Minibinder variants against a galectin-4-like protein

The target is a galectin-4-like protein from Rhagoletis zephyria, possibly a single domain of it. Its binding site consists mostly of beta strands, with neighboring loops.

Target sequence: MDPVKYPYLPHGQSPYVSPPAQSPESQQSQSPPPYQSVQPPYNPASSPPLVTSKPQAPKPPAPKPPLATDYKITVRGRVKKFAKQFAIDIVSGGHILLHMNVRFGYFGDITVFNSYTNSEWGPEERRNFITLKRGTFFSITIESRGGFYFIDVNNGEKYTYVKRFPEGPTRELKISKVEDNDVSITGFEIAPF

Starting minibinder, 63 residues: MTPPVRLEPDGTIERVRFERPDPTTLDVEIEHDGRVYRFRATDGVVERLTDDDAPVRVTVIPA

Computed backbone of the complex, before any changes:
Amino acid sequence: MDPVKYPYLPHGQSPYVSPPAQSPESQQSQSPPPYQSVQPPYNPASSPPLVTSKPQAPKPPAPKPPLATDYKITVRGRVKKFAKQFAIDIVSGGHILLHMNVRFGYFGDITVFNSYTNSEWGPEERRNFITLKRGTFFSITIESRGGFYFIDVNNGEKYTYVKRFPEGPTRELKISKVEDNDVSITGFEIAPF
Amino acid sequence: MTPPVRLEPDGTIERVRFERPDPTTLDVEIEHDGRVYRFRATDGVVERLTDDDAPVRVTVIPA
């Protein structure tokens, strides 16, 4: 609600006031939760320390890090008749590198792109994808290559998003900002290259 | 080169994690209802790495 953070008093009473009300405050579509898909800092093999009474077996090698790679993901589904919104998130290293939030409203449809890095949202980028409508099937392709995400909606409506934070080799796709009446996901395709 | 994989959920899948441990392998992890299911796609063959049946069909897309 308030962009200014206040310290709290030990007695639980805040000395700070809330900012004035803002007319278009869609707080639910603002802050996705941080991801908890954190790799453990170390994952030793299930091998115990060597036993002194046997020939010494070599220690299992440490796990190799995954390859950094470009990739393409396609999400297929249907926007339901009374959909309000949904989002596709690409997450890596605890950051939301791409948040693609599709919104359907009485005042028009809009897709809002952003990133959530270092516990902070960046500036919004907005685009209307005309073919992405309530009651229709969709195909959304996100290609991660170099410093860019190339988005293609329904094989024709393109958008290029400049990456705002480095992407790690392990990626997570999440469907967020979604309720039961918003979207039905029928498939995912993952193509590394 | 790792072939593409297709995931066809039977129910709600909130997140899909993927990584590439080597040039011919794609590892995919799916979380559903607090349970984790893992698959490995190598050279057109999908192997299930966890014991439980997953609420998703995982196939390789032919090149």

At the start, the binder's first strand pairs its backbone with target F188 and I190, and its second strand pairs with target R171 and L173. All structures here are computer models, and each binding outcome is a prediction from them, not a measurement. Mutations are always in the binder and are made on the current lead, initially the starting design.

1. R to F at position 17, in the second strand, is predicted to disfavor binding. The arginine lies against target T170 and E172, while the phenylalanine reaches only E172. Losing a positive charge beside this acidic residue is a plausible cost. The mutation is dropped.

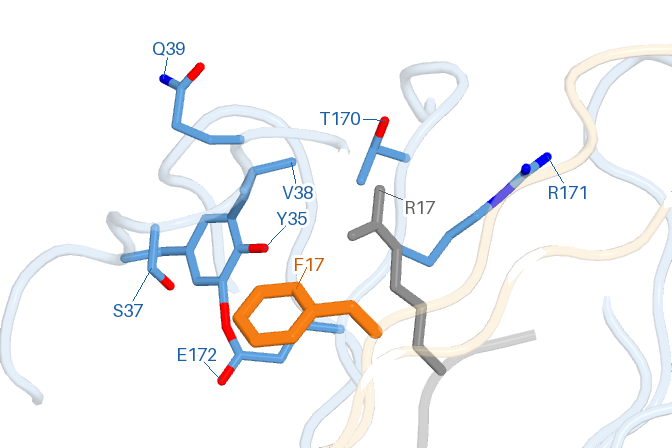
R to F at position 17, with the old side chain gray, the new one orange, and target residues including T170, R171 and E172 blue. The close-ups each come from a single predicted structure, whose polar contacts are dashed; the discussion ignores those that don't recur across predictions.

2. For the variant with V to A at position 16, predicted affinity falls sharply relative to the current lead. Both second-strand residues hydrogen bond to the target L173 backbone and touch target F188, but alanine probably fills this hydrophobic space poorly. Binder R6 also comes near the like-charged target R76. V16 stays.

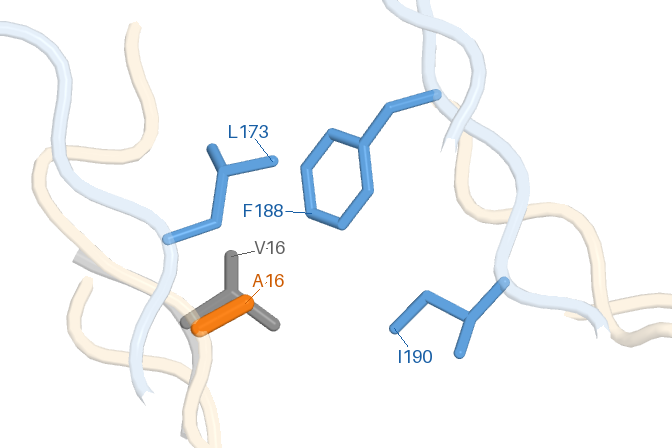
V to A at position 16, with target L173, F188 and I190.

3. With F to M at position 18, we'd expect binding to be much weaker than the current lead's. Methionine keeps the backbone pairing with target R171 and still meets I73 and I190, but trades target Y71 for E172 and L173. Binder E19 also loses its hydrogen bond to target T170. A rigid aromatic ring seems to suit this spot better than a flexible chain, and F18 is retained.

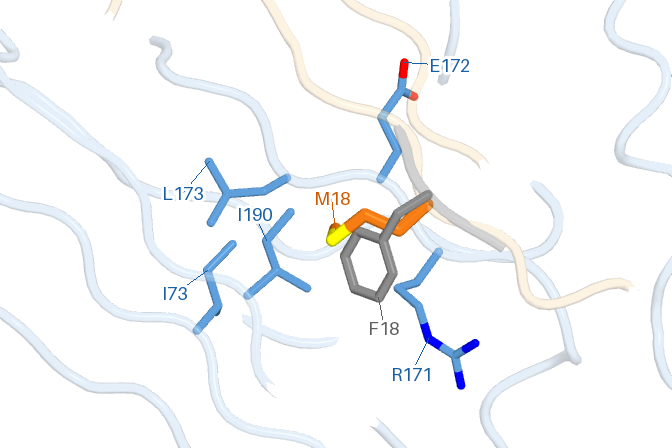
F to M at position 18, the old binder laid onto the new pose, with target I73, R171, L173 and I190.

4. As modelled, R to E at position 20 with L to F at position 26 is a large loss for binding. Loop residue 20 gives up its packing and backbone hydrogen bond with target L67 and moves to P192. Third-strand residue 26 still meets target I190 and P192. Charge reversal or added bulk could be responsible, and neither mutation is kept.

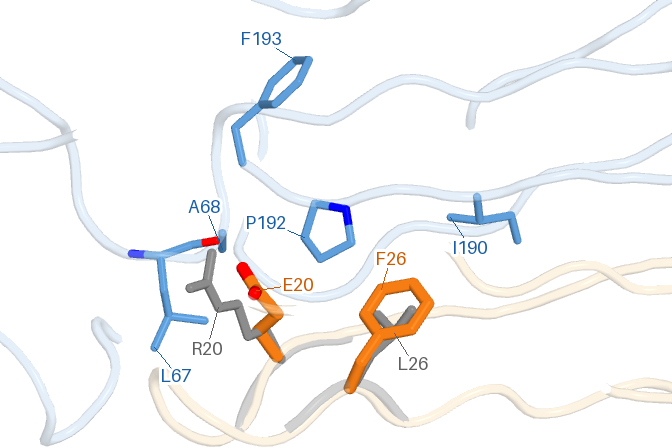
R to E at position 20 and L to F at position 26, the old binder laid onto the new pose, with target L67, I190 and P192.

5. V to E at position 16 is predicted to strongly disfavor binding. The variant has no reliable placement on the target. Valine rests against target F188, where burying a carboxylate would likely be costly. The current lead stands.

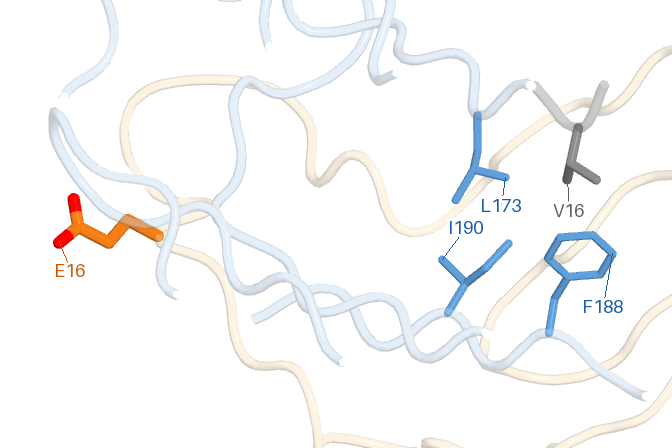
V to E at position 16, overlaid on the earlier pose, with target L173, F188 and I190.

6. For the variant with P to A at position 9 and R to W at position 15, predicted affinity rises. First-strand P9 only grazes the target, whereas A9 forms a backbone hydrogen bond with target T186, plausibly because alanine has the amide hydrogen that proline lacks. Second-strand W15 spans target E172 and K174, where arginine meets only E172. Nearby packing rearranges, and binder R6 approaches target R76. The credit cannot be divided, and both mutations enter the current lead.

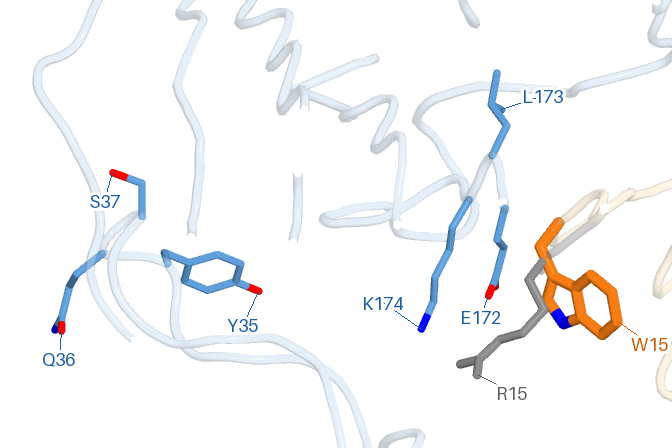
R to W at position 15, with target E172, L173 and K174.

7. With I to F at position 13, we'd expect stronger binding than the current lead's. This loop residue already touches target I185, T186 and F188. Phenylalanine adds G187 and a backbone hydrogen bond to I185, while binder T12 gains contact with target S184 and a hydrogen bond to the I185 backbone. The larger ring appears to seat the loop along the target strand. F13 is carried forward.

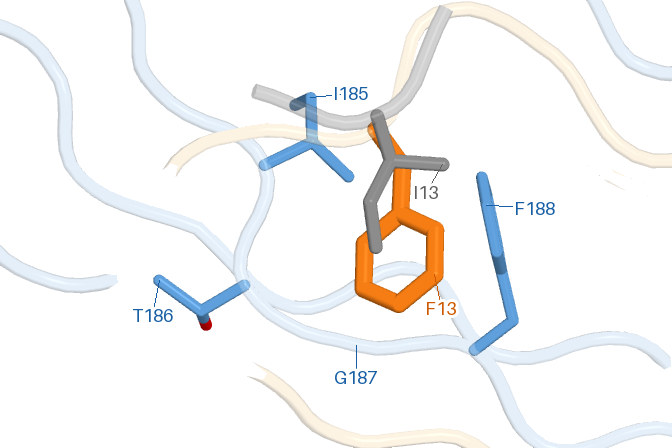
I to F at position 13, with target I185, T186, G187 and F188.

8. I read R to V at position 20 as a large predicted loss for binding. In the current lead, R20 now rests against target P192. The variant yields no dependable pose, so its contacts cannot explain the result, and it is set aside.

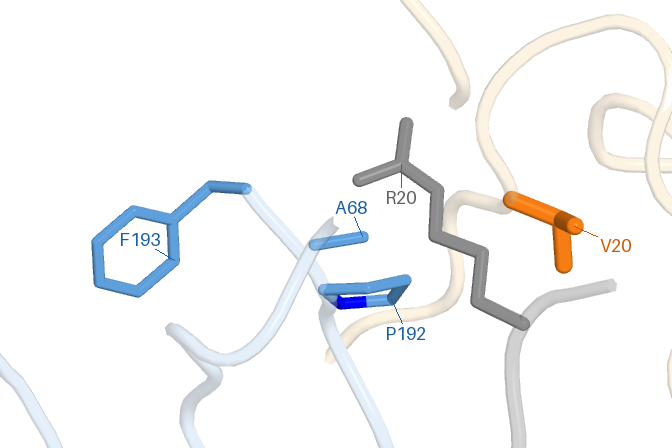
R to V at position 20, overlaid on the earlier pose, with target A68, P192 and F193.

9. Together, R to W at position 6, W to K at 15, R to W at 17 and E to S at 19 strongly disfavor binding in the model. The pose shifts, and the salt bridges from binder R6 to target E189 and from binder R17 to target E172 disappear. K15 makes no lasting contact, and S19 touches target T170 without the former hydrogen bond. Tryptophan packing seems not to repay these losses. None is kept.

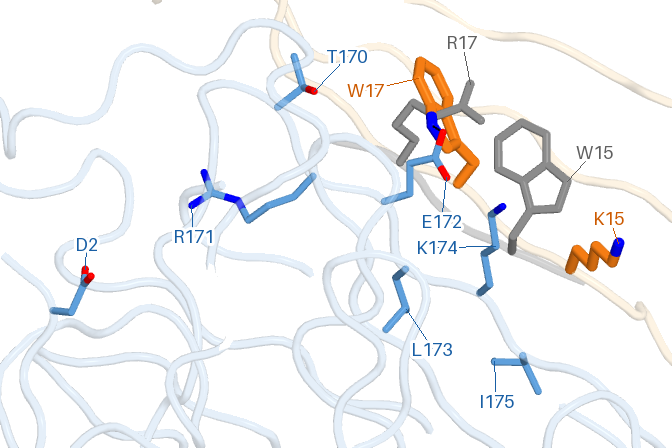
R to W at position 17 and W to K at position 15, with target T170, E172 and K174.

10. For the variant with E to Y at position 8, A to Q at 9, V to Y at 16 and E to T at 19, predicted affinity falls steeply. No trustworthy pose emerges. Tyrosine may be too large for valine's place against target F188, though the other mutations could contribute. The current lead is unchanged.

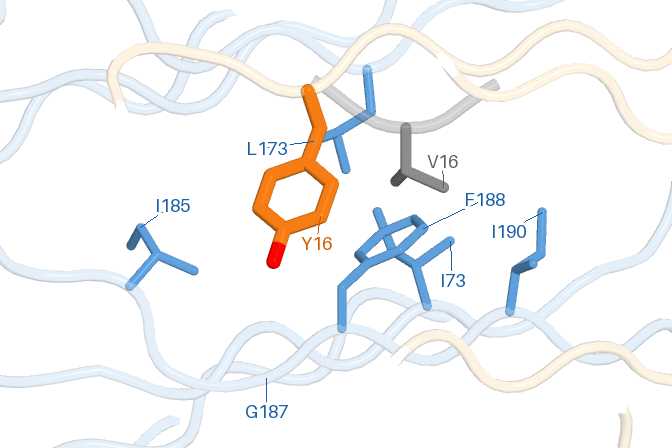
V to Y at position 16, with target I73, L173, F188 and I190.

11. With R to F at position 6, F to I at 13, L to G at 26 and V to W at 28, we'd expect much weaker binding. In a shifted pose, residue 6 loses its salt bridge to target E189, and residue 13 leaves the target stretch from I185 to F188. G26 has no stable contact, and residue 28 moves from target I190 to P192. The cost may be shared, and the variant is discarded.

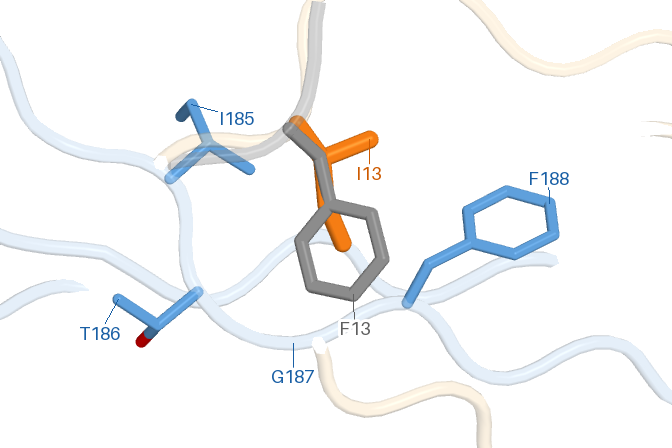
F to I at position 13, with target I185, T186, G187 and F188.

12. The set of R to I at position 6, E to F at 8, E to G at 19 and L to F at 26 is a large computed loss for binding. The pose is uncertain. Removing the side chains that bond to target E189 and T170 may matter, as may placing flexible glycine in a strand. Nothing carries forward.

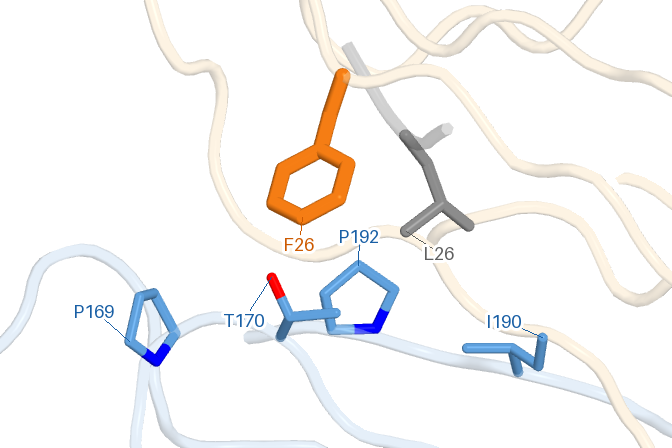
L to F at position 26, overlaid on the earlier pose, with target P169, T170, I190 and P192.

13. Combining P to A at position 4, R to D at 20, L to A at 26 and E to K at 29 is predicted to strongly disfavor binding. In the current lead, P4, R20 and L26 together cover target I190, A191 and P192. Shorter side chains might uncover that patch, but there is no reliable pose to confirm it. The variant is dropped.

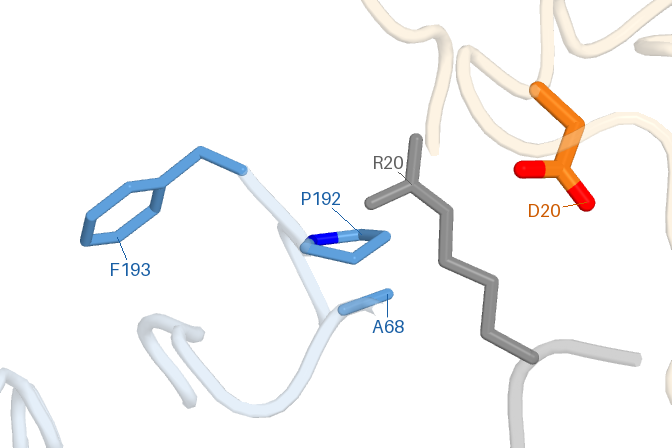
R to D at position 20, overlaid on the earlier pose, with target A68, P192 and F193.

14. For the variant with L to V at position 7, T to I at 12, R to L at 20 and E to Q at 29, computed affinity falls sharply. V7 keeps its backbone pairing and gains packing with target F188, L20 adds target T69, and residue 29 stays off the interface. However, the pose moves, and binder residues 12 and 13 lose their hydrogen bonds to target I185. Loosening this loop probably outweighs the new packing. The current lead stays.

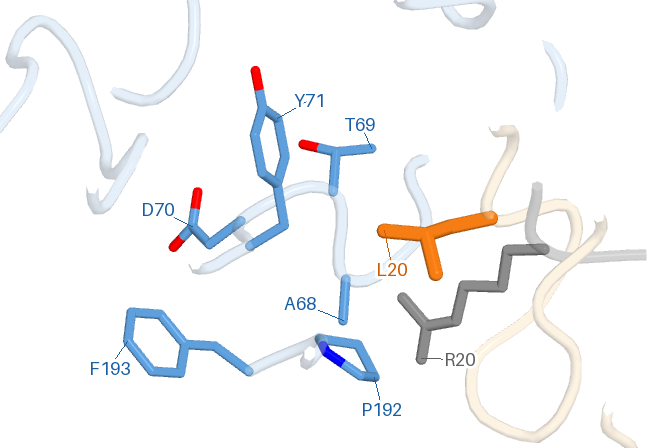
R to L at position 20, with target T69, Y71, P192 and F193.

15. With R to V at position 20 and I to L at position 61, we'd expect binding to be far weaker than the current lead's. R20 touches target P192, while loop residue I61 only brushes target E189. As with V20 alone, no convincing pose forms, so adding L61 offers no rescue. The variant is set aside.

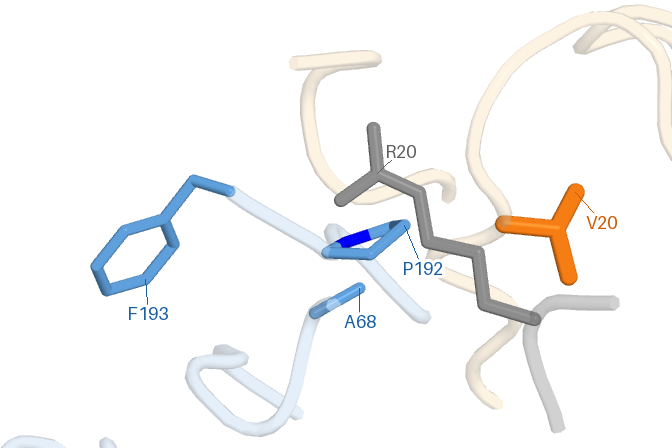
R to V at position 20, overlaid on the earlier pose, with target A68, P192 and F193.

16. I read P to R at position 4, E to Q at 8, R to I at 17 and E to I at 29 as a large predicted loss. Contacts at binder positions 4, 8 and 29 hardly change. I17 still touches target E172 but loses the salt bridge, and both it and binder E19 stop packing against target T170. This points toward R17 without isolating it. None is adopted.

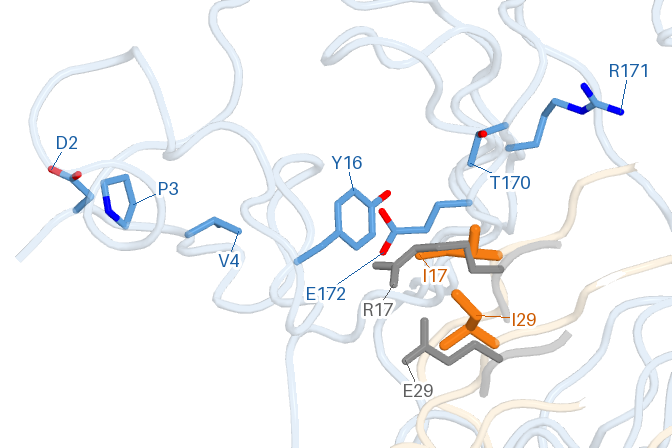
R to I at position 17 and E to I at position 29, with target Y16, T170, R171 and E172.

17. Together, P to A at position 4, E to W at 8, R to Y at 20 and R to E at 38 strongly disfavor modelled binding. A4 still meets target A191, but the new aromatic rings only skim the target, and fourth-strand residue 38 remains out of contact. The pose shifts, separating binder T12 from target S184 and binder L26 from target P192, which may explain the loss. The current lead holds.

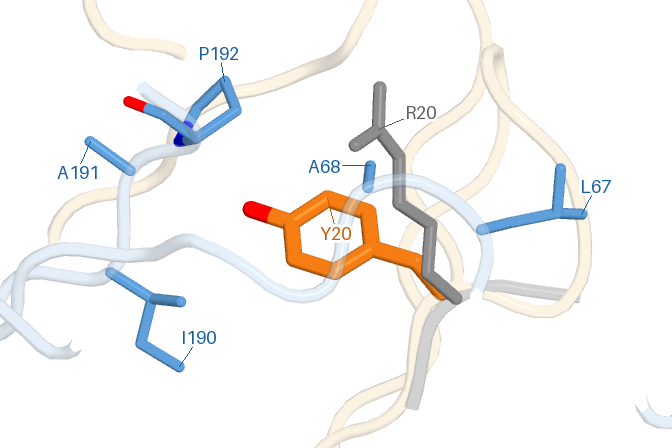
R to Y at position 20, the old binder laid onto the new pose, with target L67, I190, A191 and P192.

18. For the variant with R to V at position 20, D to L at 27, D to Y at 52 and I to L at 61, predicted affinity rises. V20 keeps target P192, adds L67 and T69, and hydrogen bonds to the L67 backbone. L61 settles against target E189, and binder M1 reaches target T69 and P192. Only L27 and Y52 distinguish this from variant 15, yet neither steadily touches the target. Contacts do not explain their effect, though one or both may act through the binder's fold or charge. All four are kept.

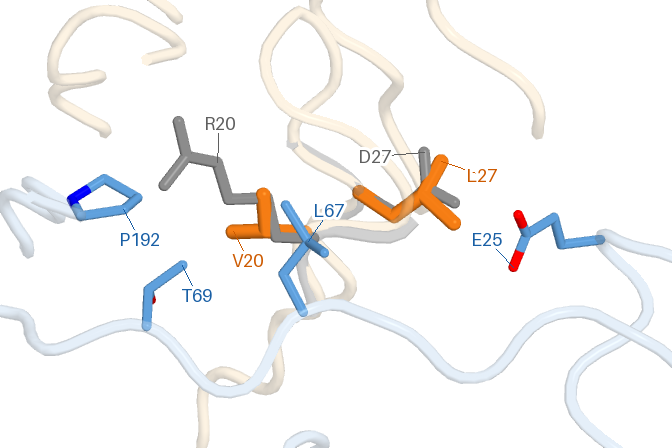
R to V at position 20 and D to L at position 27, the old binder laid onto the new pose, with target L67, T69 and P192.

Variant 18 is the best design overall, with a confidently modelled interface and predicted binding far better than the start's. Its new residues are A9, F13, W15, V20, L27, Y52 and L61.

Final sequence: MTPPVRLEADGTFEWVRFEVPDPTTLLVEIEHDGRVYRFRATDGVVERLTDYDAPVRVTVLPA

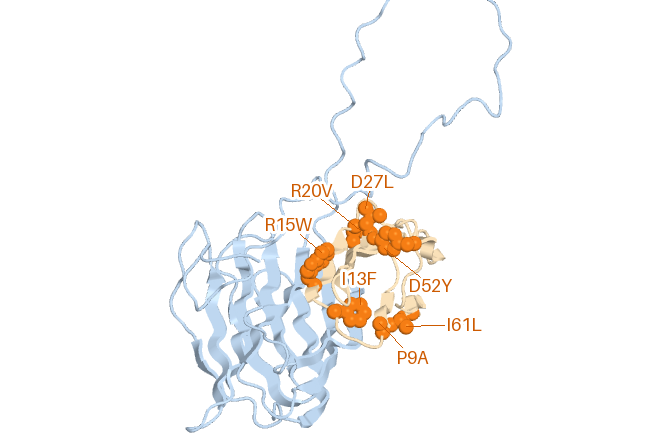
The final complex, with the target pale blue, the binder pale orange, and side chains that differ from the start as orange spheres.

The predictions favor a binder that pairs its backbone with both target strands. Binder positions 5, 7, 9 and 13 follow target I185 to I190, while positions 14, 16 and 18 follow target R171 to I175. The preferred hydrophobic side chains are phenylalanine at 13 and compact valine at 16, both against target F188, and phenylalanine at 18 against target Y71 and I190. Alanine at 9 and tryptophan at 15 are favored as a pair.

Around that center, the models prefer arginine at 17 beside target E172. Combined mutations also suggest keeping binder R6 by target E189, T12 by target I185, E19 by target T170, and aliphatic residues at 26 and 28 by target I190. Valine at 20 is favored only in the company of L27, Y52 and L61. The predictions argue against shrinking position 16 or making it acidic, giving up the rings at 13 or 18, trading salt bridges for hydrophobic bulk, and assuming that a mutation behaves alike in every background.